Computed effects of mutations in a nanobody against a DUF1963 domain-containing protein from Bradyrhizobium

The target was a DUF1963 domain-containing protein from Bradyrhizobium; the sequence modelled may be one domain of it.

Target sequence: MTPLMERLLERLQTGWRPKADEIDMRFPQRAMARWEFWPSRHASRPHMLIAGWPVDDDGAWPQFTEQVLWIDEDLEWALCEDGFWWL

Starting nanobody (VHH), numbered sequentially along the chain: QVQLVESGGGLVQAGGSLRLSCAASGITVSISIMAWYRQDPGKQRALVARITIGGRTKYDDSVKGRFTISRDNAKNTVHLQMNSLKPEDTAVYYCNAIGLPGALFYWGQGTQVTVSS

Modelled complex:
């Protein structure tokens, strides 16, 4: 997890919530369509992922985020180990 | 410590009904995202139904109109009413909670639902 992501997590813990114009543009930002939580039961990595199609990806198979670190209360976004995802 | 305990599973004839219950402790259902997942042998868990804090629901297409997720905040419990059951509904059903704020995921031990033809 990068220092930028750690600072984002720290801000979230203070009660701050992102709006589109408040996200640092250096932070990877992507959007995921037709998404769903993907529970991992892997013994070494018991965590939740998000599976879906990144915007403009029309492939046959969904793509996966890395571990979900923070989920929006209204399910409009998630912070994952691989970056920020608009949902 | 957070604990989710499922109950209400069992054997039922096709066309019948079951009501699953998930009793939560250590977490408050009314401020959590609650869900039911199912697991078939050799497969990953799949979403059946989810209810958000605001009461919005999402259902898998195969259960829409037959299953209803609800919560009882006074009893700190989430329910899945399963009507018009089909043999294809046979699975282990798991209660899931996302503790907010953040993303703390919790799971129950599962309850078996078996629908005979």
């Amino acid at each position: 997890m990068t220092p930028l992501m750690e600072r984002l997590l720290e801000r979230l813990q203070t009660g701050w919530r992102p709006k589109a114009d408040e996200i640092d543009m250096r932070f990877p930002q992507r959007a995921m369509a037709r998404w769903e939580f993907w529970p991992s039961r892997h013994a070494s990595r018991p965590h939740m992922l998000i599976a879906g199609w990144p915007v403009d990806d029309d492939g046959a198979w969904p793509q996966f985020t890395e571990q979900v670190l923070w989920i929006d209360e209204d399910l409009e976004w998630a912070l994952c180990e691989d970056g920020f995802w608009w949902l | 410590q957070v604990q989710l305990v499922e109950s209400g599973g069992g054997l039922v004839q096709a066309g019948g009904s079951l009501r699953l219950s998930c009793a939560a402790s250590g977490i408050t259902v009314s401020i959590s995202i609650m869900a039911w997942y199912r697991q078939d042998p050799g497969k990953q868990r799949a979403l059946v139904a989810r209810i958000t804090i605001g009461g919005r629901t999402k259902y898998d297409d195969s259960v829409k109109g037959r299953f209803t997720i609800s919560r009882d905040n006074a009893k700190n419990t989430v329910h899945l009413q399963m009507n018009s059951l089909k043999p294809e509904d046979t699975a282990v059903y798991y209660c899931n909670a996302i503790g907010l704020p953040g993303a703390l995921f919790y799971w129950g031990q599962g309850t078996q639902v078996t629908v005979s033809s």

The starting design was modelled with its CDR3 lying along target strand residues. Binder Ile98 and Phe105 packed on target Phe37, Phe105 also on Met48 and Val68, and Pro101 and Ala103 on Trp70. Binder Gly102 paired backbone to backbone with target Ile71. In CDR2, binder Arg50 and Arg56 formed salt bridges with target Glu36 and Asp74, while Ile33 in CDR1 packed on target Leu75. Framework residues, including Tyr37 and Trp107, covered target Pro39.

Structures and effects alike were computed, not measured: each effect came from comparing predicted interfaces, and whether any design binds is unknown. Each candidate was compared with the reference, the best design so far, which it replaced only if predicted to be better.

1. The first candidate carried p.Ile33Trp + p.Ala103Gly. In the reference, binder Ile33 packed on target Leu75, and Ala103 on target Trp70 and Ile71. Under these mutations, the interface with the target was predicted to become weaker, and the reference was kept. Neither new residue was placed reliably. Trp is much bulkier than Ile, and Gly has no side chain to pack, so both contacts were plausibly disturbed.

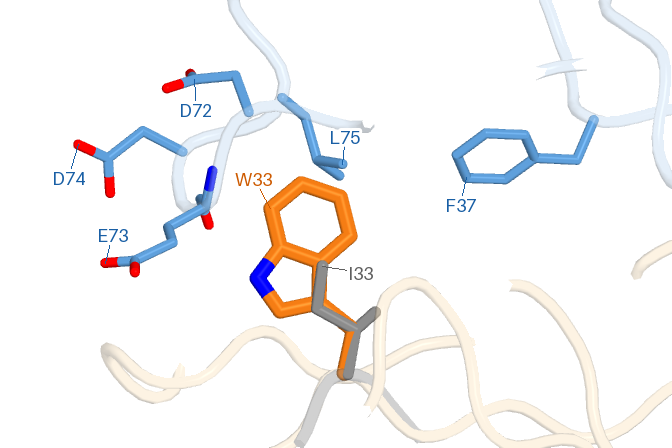
Close-up of p.Ile33Trp, with the old side chain in gray, the new one in orange and target residues Phe37, Asp72, Glu73, Asp74 and Leu75 in blue. Dashes in these pictures mark polar contacts in a single prediction; the discussion ignores those that don't recur across predictions.

2. The next candidate carried p.Lys58Arg + p.Ile98Asp. Binder Lys58 had formed a salt bridge with target Glu36, and Ile98 had packed on target Phe37. Under p.Lys58Arg + p.Ile98Asp, binding to the target was predicted to be worse; the reference stood. The model settled on no dependable contacts for either residue. A likely reason is that charged Asp98 suited aromatic Phe37 poorly, since Arg58 kept the positive charge.

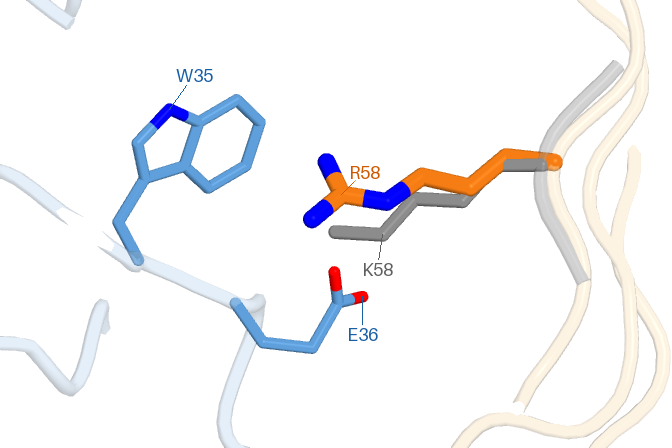
Close-up of p.Lys58Arg beside target residues Trp35 and Glu36.

3. Evaluated p.Ile33Leu + p.Gly102His. Binder Ile33 packed on target Leu75, and Gly102 shared a backbone-to-backbone hydrogen bond with target Ile71. This binder was predicted to bind more weakly than the reference, which was retained. The new contacts could not be assigned with confidence. Leu is as apolar as Ile, so the large His side chain at a former Gly may have mattered more, but the pair was not separated.

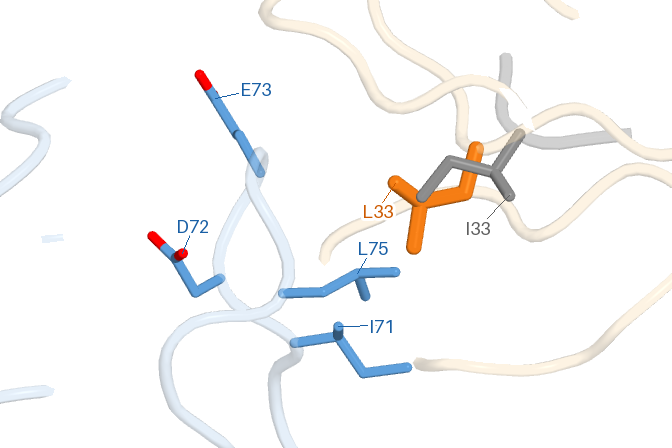
Close-up of p.Ile33Leu beside target residues Ile71, Asp72, Glu73 and Leu75.

4. This candidate combined p.Arg50Pro + p.Leu100Tyr. Binder Arg50 formed a salt bridge with target Glu36 and packed on Phe37 and Leu75; Leu100 packed on target Glu73. Under this pair, the interface with the target was predicted to become weaker, leaving the reference in place. The modelled positions of both new residues were uncertain. Pro50 carries no charge to pair with Glu36, which may have contributed.

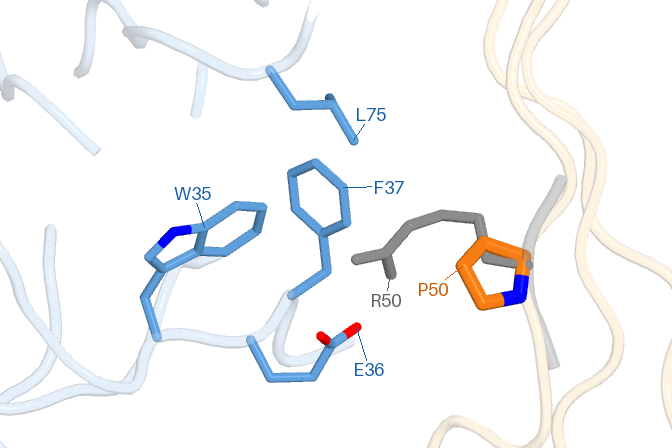
Close-up of p.Arg50Pro beside target residues Trp35, Glu36, Phe37 and Leu75.

5. The candidate p.Arg50Met + p.Gly102Ala changed the same Arg50, with its contacts to target Glu36, Phe37 and Leu75, and Gly102, paired with target Ile71. Under these mutations, binding to the target was predicted to be worse, and the reference did not change. Again no trustworthy contacts emerged. Met is long and apolar but, like Pro, cannot replace the salt bridge; any share due to Ala102 is unknown.

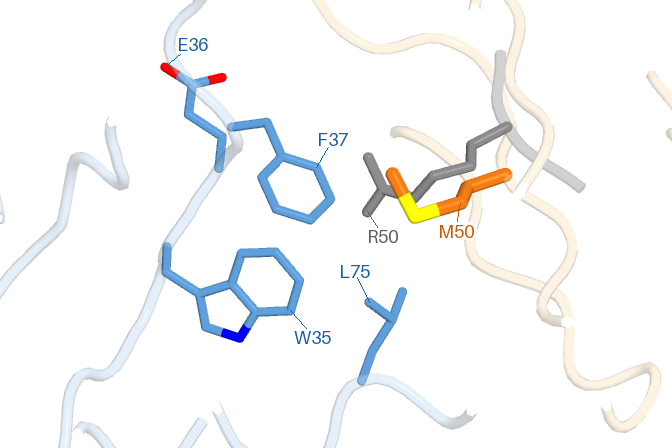
Close-up of p.Arg50Met beside target residues Trp35, Glu36, Phe37 and Leu75.

6. Evaluated p.Ile53Val + p.Gly54Arg + p.Arg56Lys. Binder Ile53 and Gly54 had no steady target contact, whereas Arg56 formed a salt bridge with target Asp74 and a hydrogen bond to its backbone. This binder was predicted to bind more strongly than the reference and became the new reference. Val53 paired backbone to backbone with target Glu73, Arg54 formed salt bridges with Glu73 and Asp74, and Lys56 switched to Glu76. Added positive charge beside acidic residues probably helped, though the three mutations were not separated.

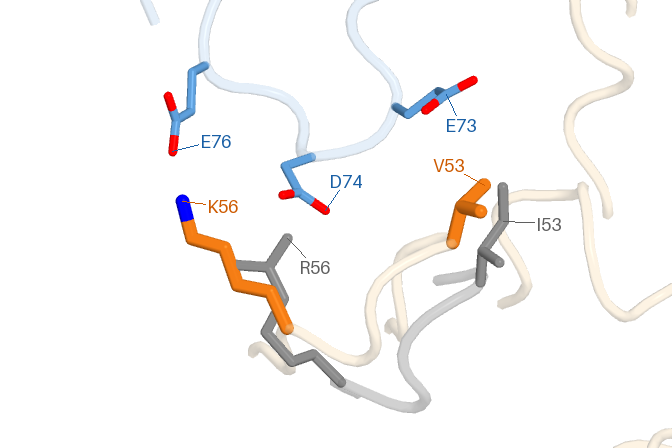
Close-up of p.Arg56Lys and p.Ile53Val beside target residues Glu73, Asp74 and Glu76.

7. The next candidate carried p.Val53Asn + p.Arg54Tyr. Binder Val53 paired with and packed on target Glu73, while Arg54 formed salt bridges with Glu73 and Asp74. Under p.Val53Asn + p.Arg54Tyr, the interface with the target was predicted to become weaker, so the mutations were not carried forward. Neither replacement had a clear modelled position. Tyr54 lacks the positive charge that had faced the two acids, a probable cost.

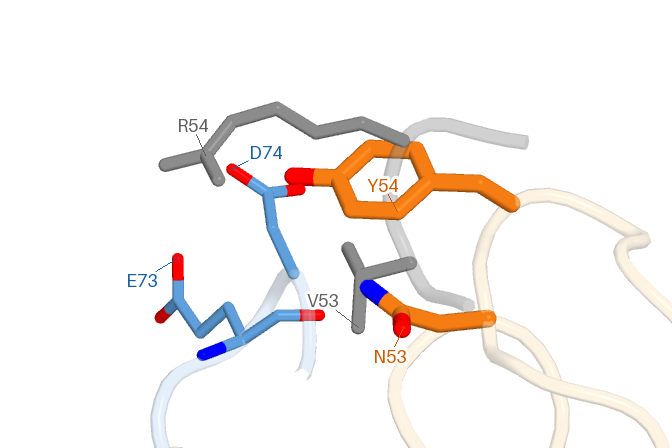
Close-up of p.Arg54Tyr and p.Val53Asn beside target residues Glu73 and Asp74.

8. This candidate carried p.Pro101Tyr + p.Leu104Pro. Binder Pro101 packed on target Trp70; Leu104 had no steady target contact. Under this pair, binding to the target was predicted to be far better, and the candidate became the reference. Tyr101 reached target Leu9 and Gln13 as well as Trp70, while Pro104 still made no steady contact. Leu100 gained packing on Trp70 and a backbone pairing with Ile71, although Arg50 lost its salt bridge with Glu36. The larger aromatic at 101 offers a plausible reason, but a contribution from Pro104 cannot be excluded.

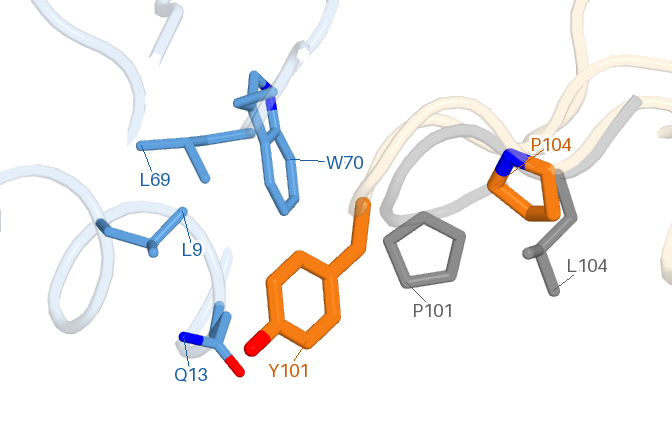
Close-up of p.Pro101Tyr and p.Leu104Pro beside target residues Leu9, Gln13, Leu69 and Trp70.

9. Evaluated p.Lys56Phe + p.Leu100Ile + p.Phe105Tyr. Binder Lys56 now hydrogen-bonded to the backbone of target Asp74, Leu100 packed on Trp70 and Glu73 and paired with Ile71, and Phe105 packed on Pro39 and Met48. This binder was predicted to bind far more weakly than the reference, which was kept. No new contact could be read with confidence. Phe56 removed a positive charge from an acidic patch, one possible cause among three.

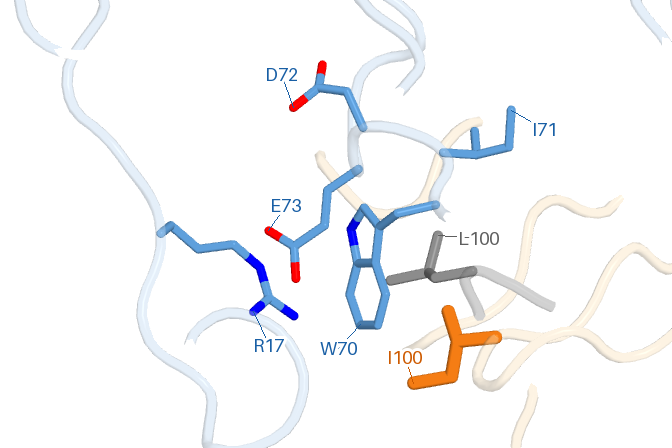
Close-up of p.Leu100Ile beside target residues Arg17, Trp70, Ile71, Asp72 and Glu73.

10. The candidate p.Lys56Asn + p.Leu100Glu altered two of those positions: Lys56 at target Asp74, and Leu100 at Trp70, Ile71 and Glu73. Under these mutations, the interface with the target was predicted to become much weaker, and the reference remained. The binder shifted; Asn56 lost steady contact, and Glu100 formed a salt bridge with target Arg17. That gain came without Leu100's former contacts, and a negative charge near Glu73 was probably unwelcome.

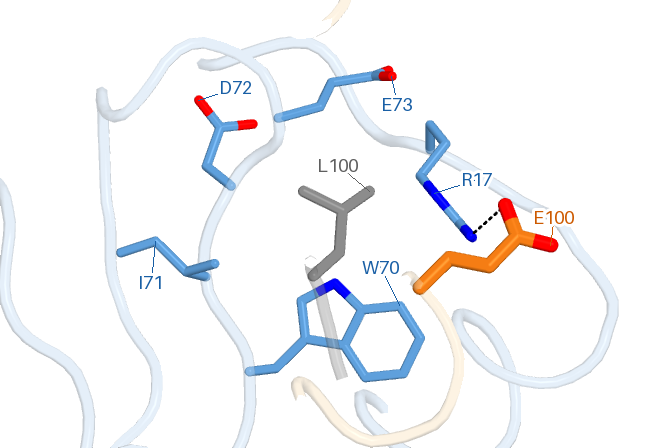
Close-up of p.Leu100Glu beside target residues Arg17, Trp70, Ile71, Asp72 and Glu73.

11. The next candidate carried p.Tyr101Thr + p.Phe105Lys. Binder Tyr101 packed on target Leu9, Gln13 and Trp70, and Phe105 on Pro39 and Met48. Under p.Tyr101Thr + p.Phe105Lys, binding to the target was predicted to be far worse; neither mutation was retained. Thr101 kept only Trp70, Lys105 moved to Phe37, and Gly102 lost its backbone pairing with target Leu69. Replacing two aromatic side chains with smaller or charged ones probably cost apolar packing.

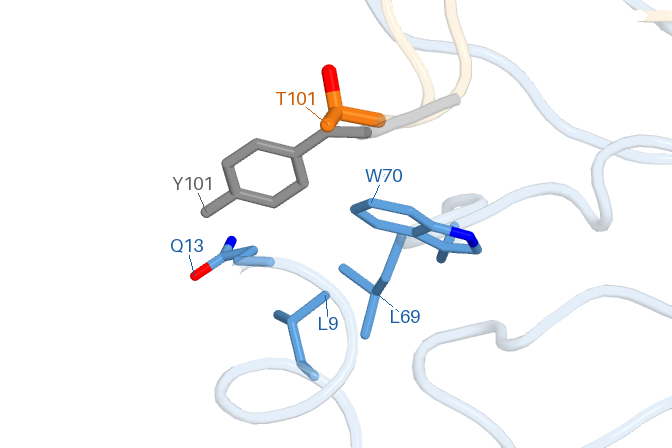
Close-up of p.Tyr101Thr beside target residues Leu9, Gln13, Leu69 and Trp70.

12. Evaluated p.Val53Arg + p.Arg54Gly + p.Gly102Pro. Binder Val53 paired with target Glu73, Arg54 formed a salt bridge with Asp74, and Gly102 paired with Leu69. This binder was predicted to bind far more weakly than the reference, which stayed in place. Arg53 added a salt bridge with Glu73, and the backbone of Gly54 hydrogen-bonded to Asp74, but Pro102 only grazed Leu69 and Leu100 lost its pairing with Ile71. Pro's limited capacity for backbone hydrogen bonding may have contributed.

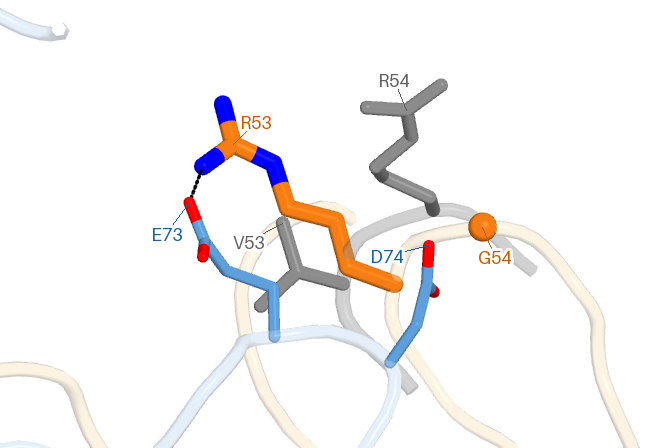
Close-up of p.Val53Arg and p.Arg54Gly beside target residues Glu73 and Asp74.

13. This candidate carried p.Gly102Pro + p.Phe105Val. Binder Gly102 paired with target Leu69, and Phe105 packed on Pro39 and Met48. Under this pair, the interface with the target was predicted to become much weaker, so the reference was unchanged. Pro102 made only marginal contact with Val68 and Leu69. Val105 still met Pro39 and Met48, but its smaller side chain probably covered them less fully; the two effects were not separated.

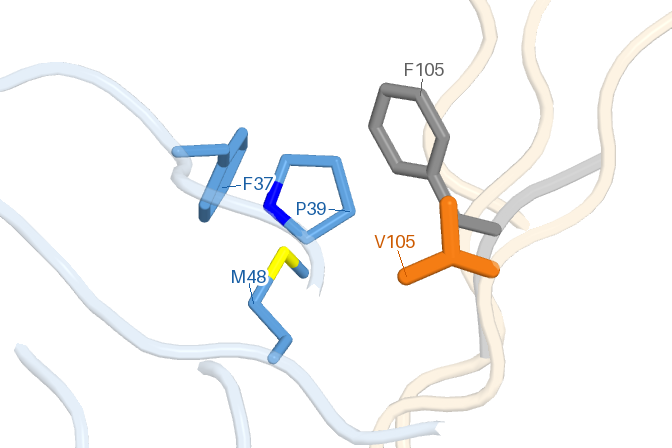
Close-up of p.Phe105Val beside target residues Phe37, Pro39 and Met48.

14. The candidate p.Ile33Val + p.Phe105Trp changed Ile33, which packed on target Leu75, and Phe105, which packed on Pro39 and Met48. Under these mutations, binding to the target was predicted to be better, and the candidate became the reference. Val33 kept Leu75, while Trp105 extended to target Pro46 and His47. The larger aromatic surface is a likely reason, although Val33 may have shared in the effect.

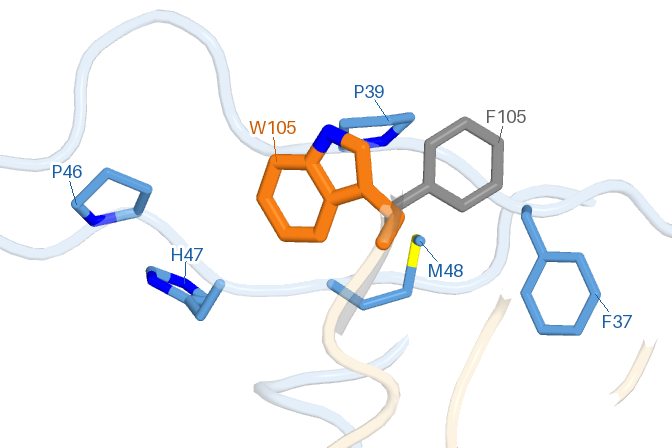
Close-up of p.Phe105Trp beside target residues Phe37, Pro39, Pro46, His47 and Met48.

15. Evaluated p.Lys56Arg + p.Leu100Phe. Binder Lys56 packed on target Asp74; Leu100 packed on Trp70, Ile71 and Glu73 and paired with Ile71. This binder was predicted to bind more weakly than the reference, which was retained. Arg56 gained salt bridges with Asp74 and Glu76, and Phe100 kept every contact of Leu100. Thr52 lost a hydrogen bond to the backbone of Glu73, and Trp105 lost Pro46, but the contacts do not clearly explain the result.

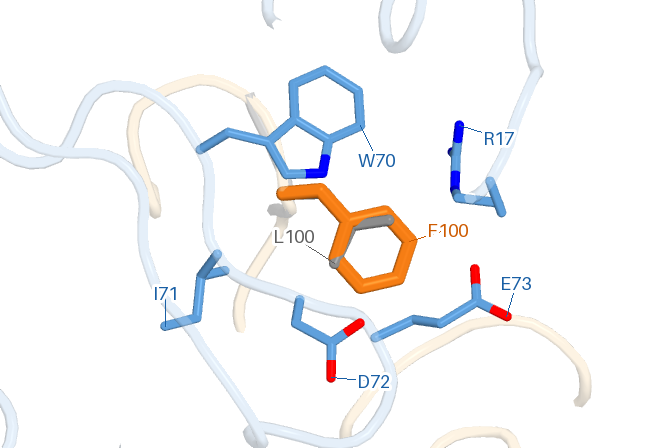
Close-up of p.Leu100Phe beside target residues Arg17, Trp70, Ile71, Asp72 and Glu73.

16. The next candidate carried p.Leu100Thr + p.Trp105Tyr. Binder Leu100 packed on target Trp70, Ile71 and Glu73, and Trp105 on Pro39, Pro46, His47 and Met48. Under p.Leu100Thr + p.Trp105Tyr, the interface with the target was predicted to become much weaker, and the reference held. Thr100 kept Trp70 and the Ile71 pairing; Tyr105 kept only Pro39 and Met48. Both side chains were smaller, which probably reduced packing.

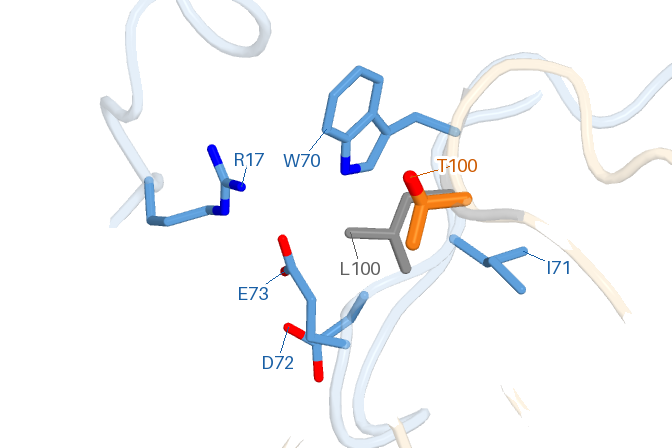
Close-up of p.Leu100Thr beside target residues Arg17, Trp70, Ile71, Asp72 and Glu73.

17. This candidate carried p.Val33Leu + p.Leu100Asn. Binder Val33 packed on target Leu75, and Leu100 on Trp70, Ile71 and Glu73. Under this pair, binding to the target was predicted to be worse, and the reference was kept. Leu33 added Phe37, and the Asn100 side chain hydrogen-bonded to the backbone of Ile71 but no longer packed on Ile71 or Glu73. Polar Asn was probably a poor substitute for apolar Leu here.

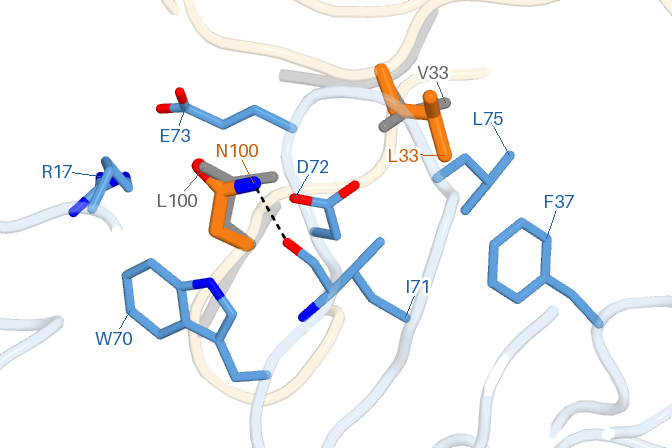
Close-up of p.Leu100Asn and p.Val33Leu beside target residues Arg17, Phe37, Trp70, Ile71, Asp72, Glu73 and Leu75.

The best design was therefore the candidate of paragraph 14, predicted to bind far better than the starting design. It combined p.Ile33Val + p.Ile53Val + p.Gly54Arg + p.Arg56Lys + p.Pro101Tyr + p.Leu104Pro + p.Phe105Trp.

Final sequence: QVQLVESGGGLVQAGGSLRLSCAASGITVSISVMAWYRQDPGKQRALVARITVRGKTKYDDSVKGRFTISRDNAKNTVHLQMNSLKPEDTAVYYCNAIGLYGAPWYWGQGTQVTVSS

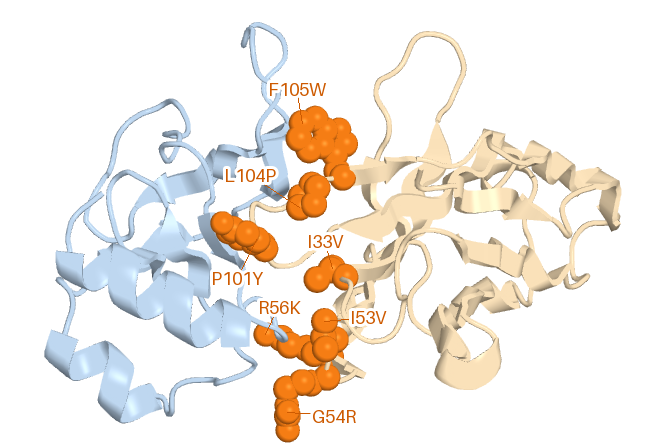
The whole final complex, with the target in pale blue, the binder in pale orange and the side chains that differ from the start as orange spheres.

Taken together, the predictions favored a binder with an apolar, aromatic CDR3 and a positively charged CDR2. At binder position 101, Tyr suited target Leu9, Gln13 and Trp70. At 105, Trp suited Pro39, Pro46, His47 and Met48; Tyr, Lys and Val appeared only in candidates that fared far worse. Leu was favored at 100, where six replacements all appeared in weaker candidates, though always with another mutation. Gly102 was best left alone, as His, Ala and Pro each accompanied a loss.

In CDR2, Arg54 and Lys56 suited the acidic stretch Glu73, Asp74 and Glu76, while Val53 supported backbone pairing with Glu73. Extra salt bridges alone did not ensure a better prediction. At 33, compact Ile or Val fitted against Leu75, whereas Trp and Leu appeared only in weaker candidates. Arg50 was worth keeping, although its salt bridge with Glu36 was absent from the best design. The predictions advised against acidic residues at 98 and 100, and against trading the large aromatics at 101 and 105 for small or charged side chains. Because every candidate combined mutations, these single-position lessons remain provisional.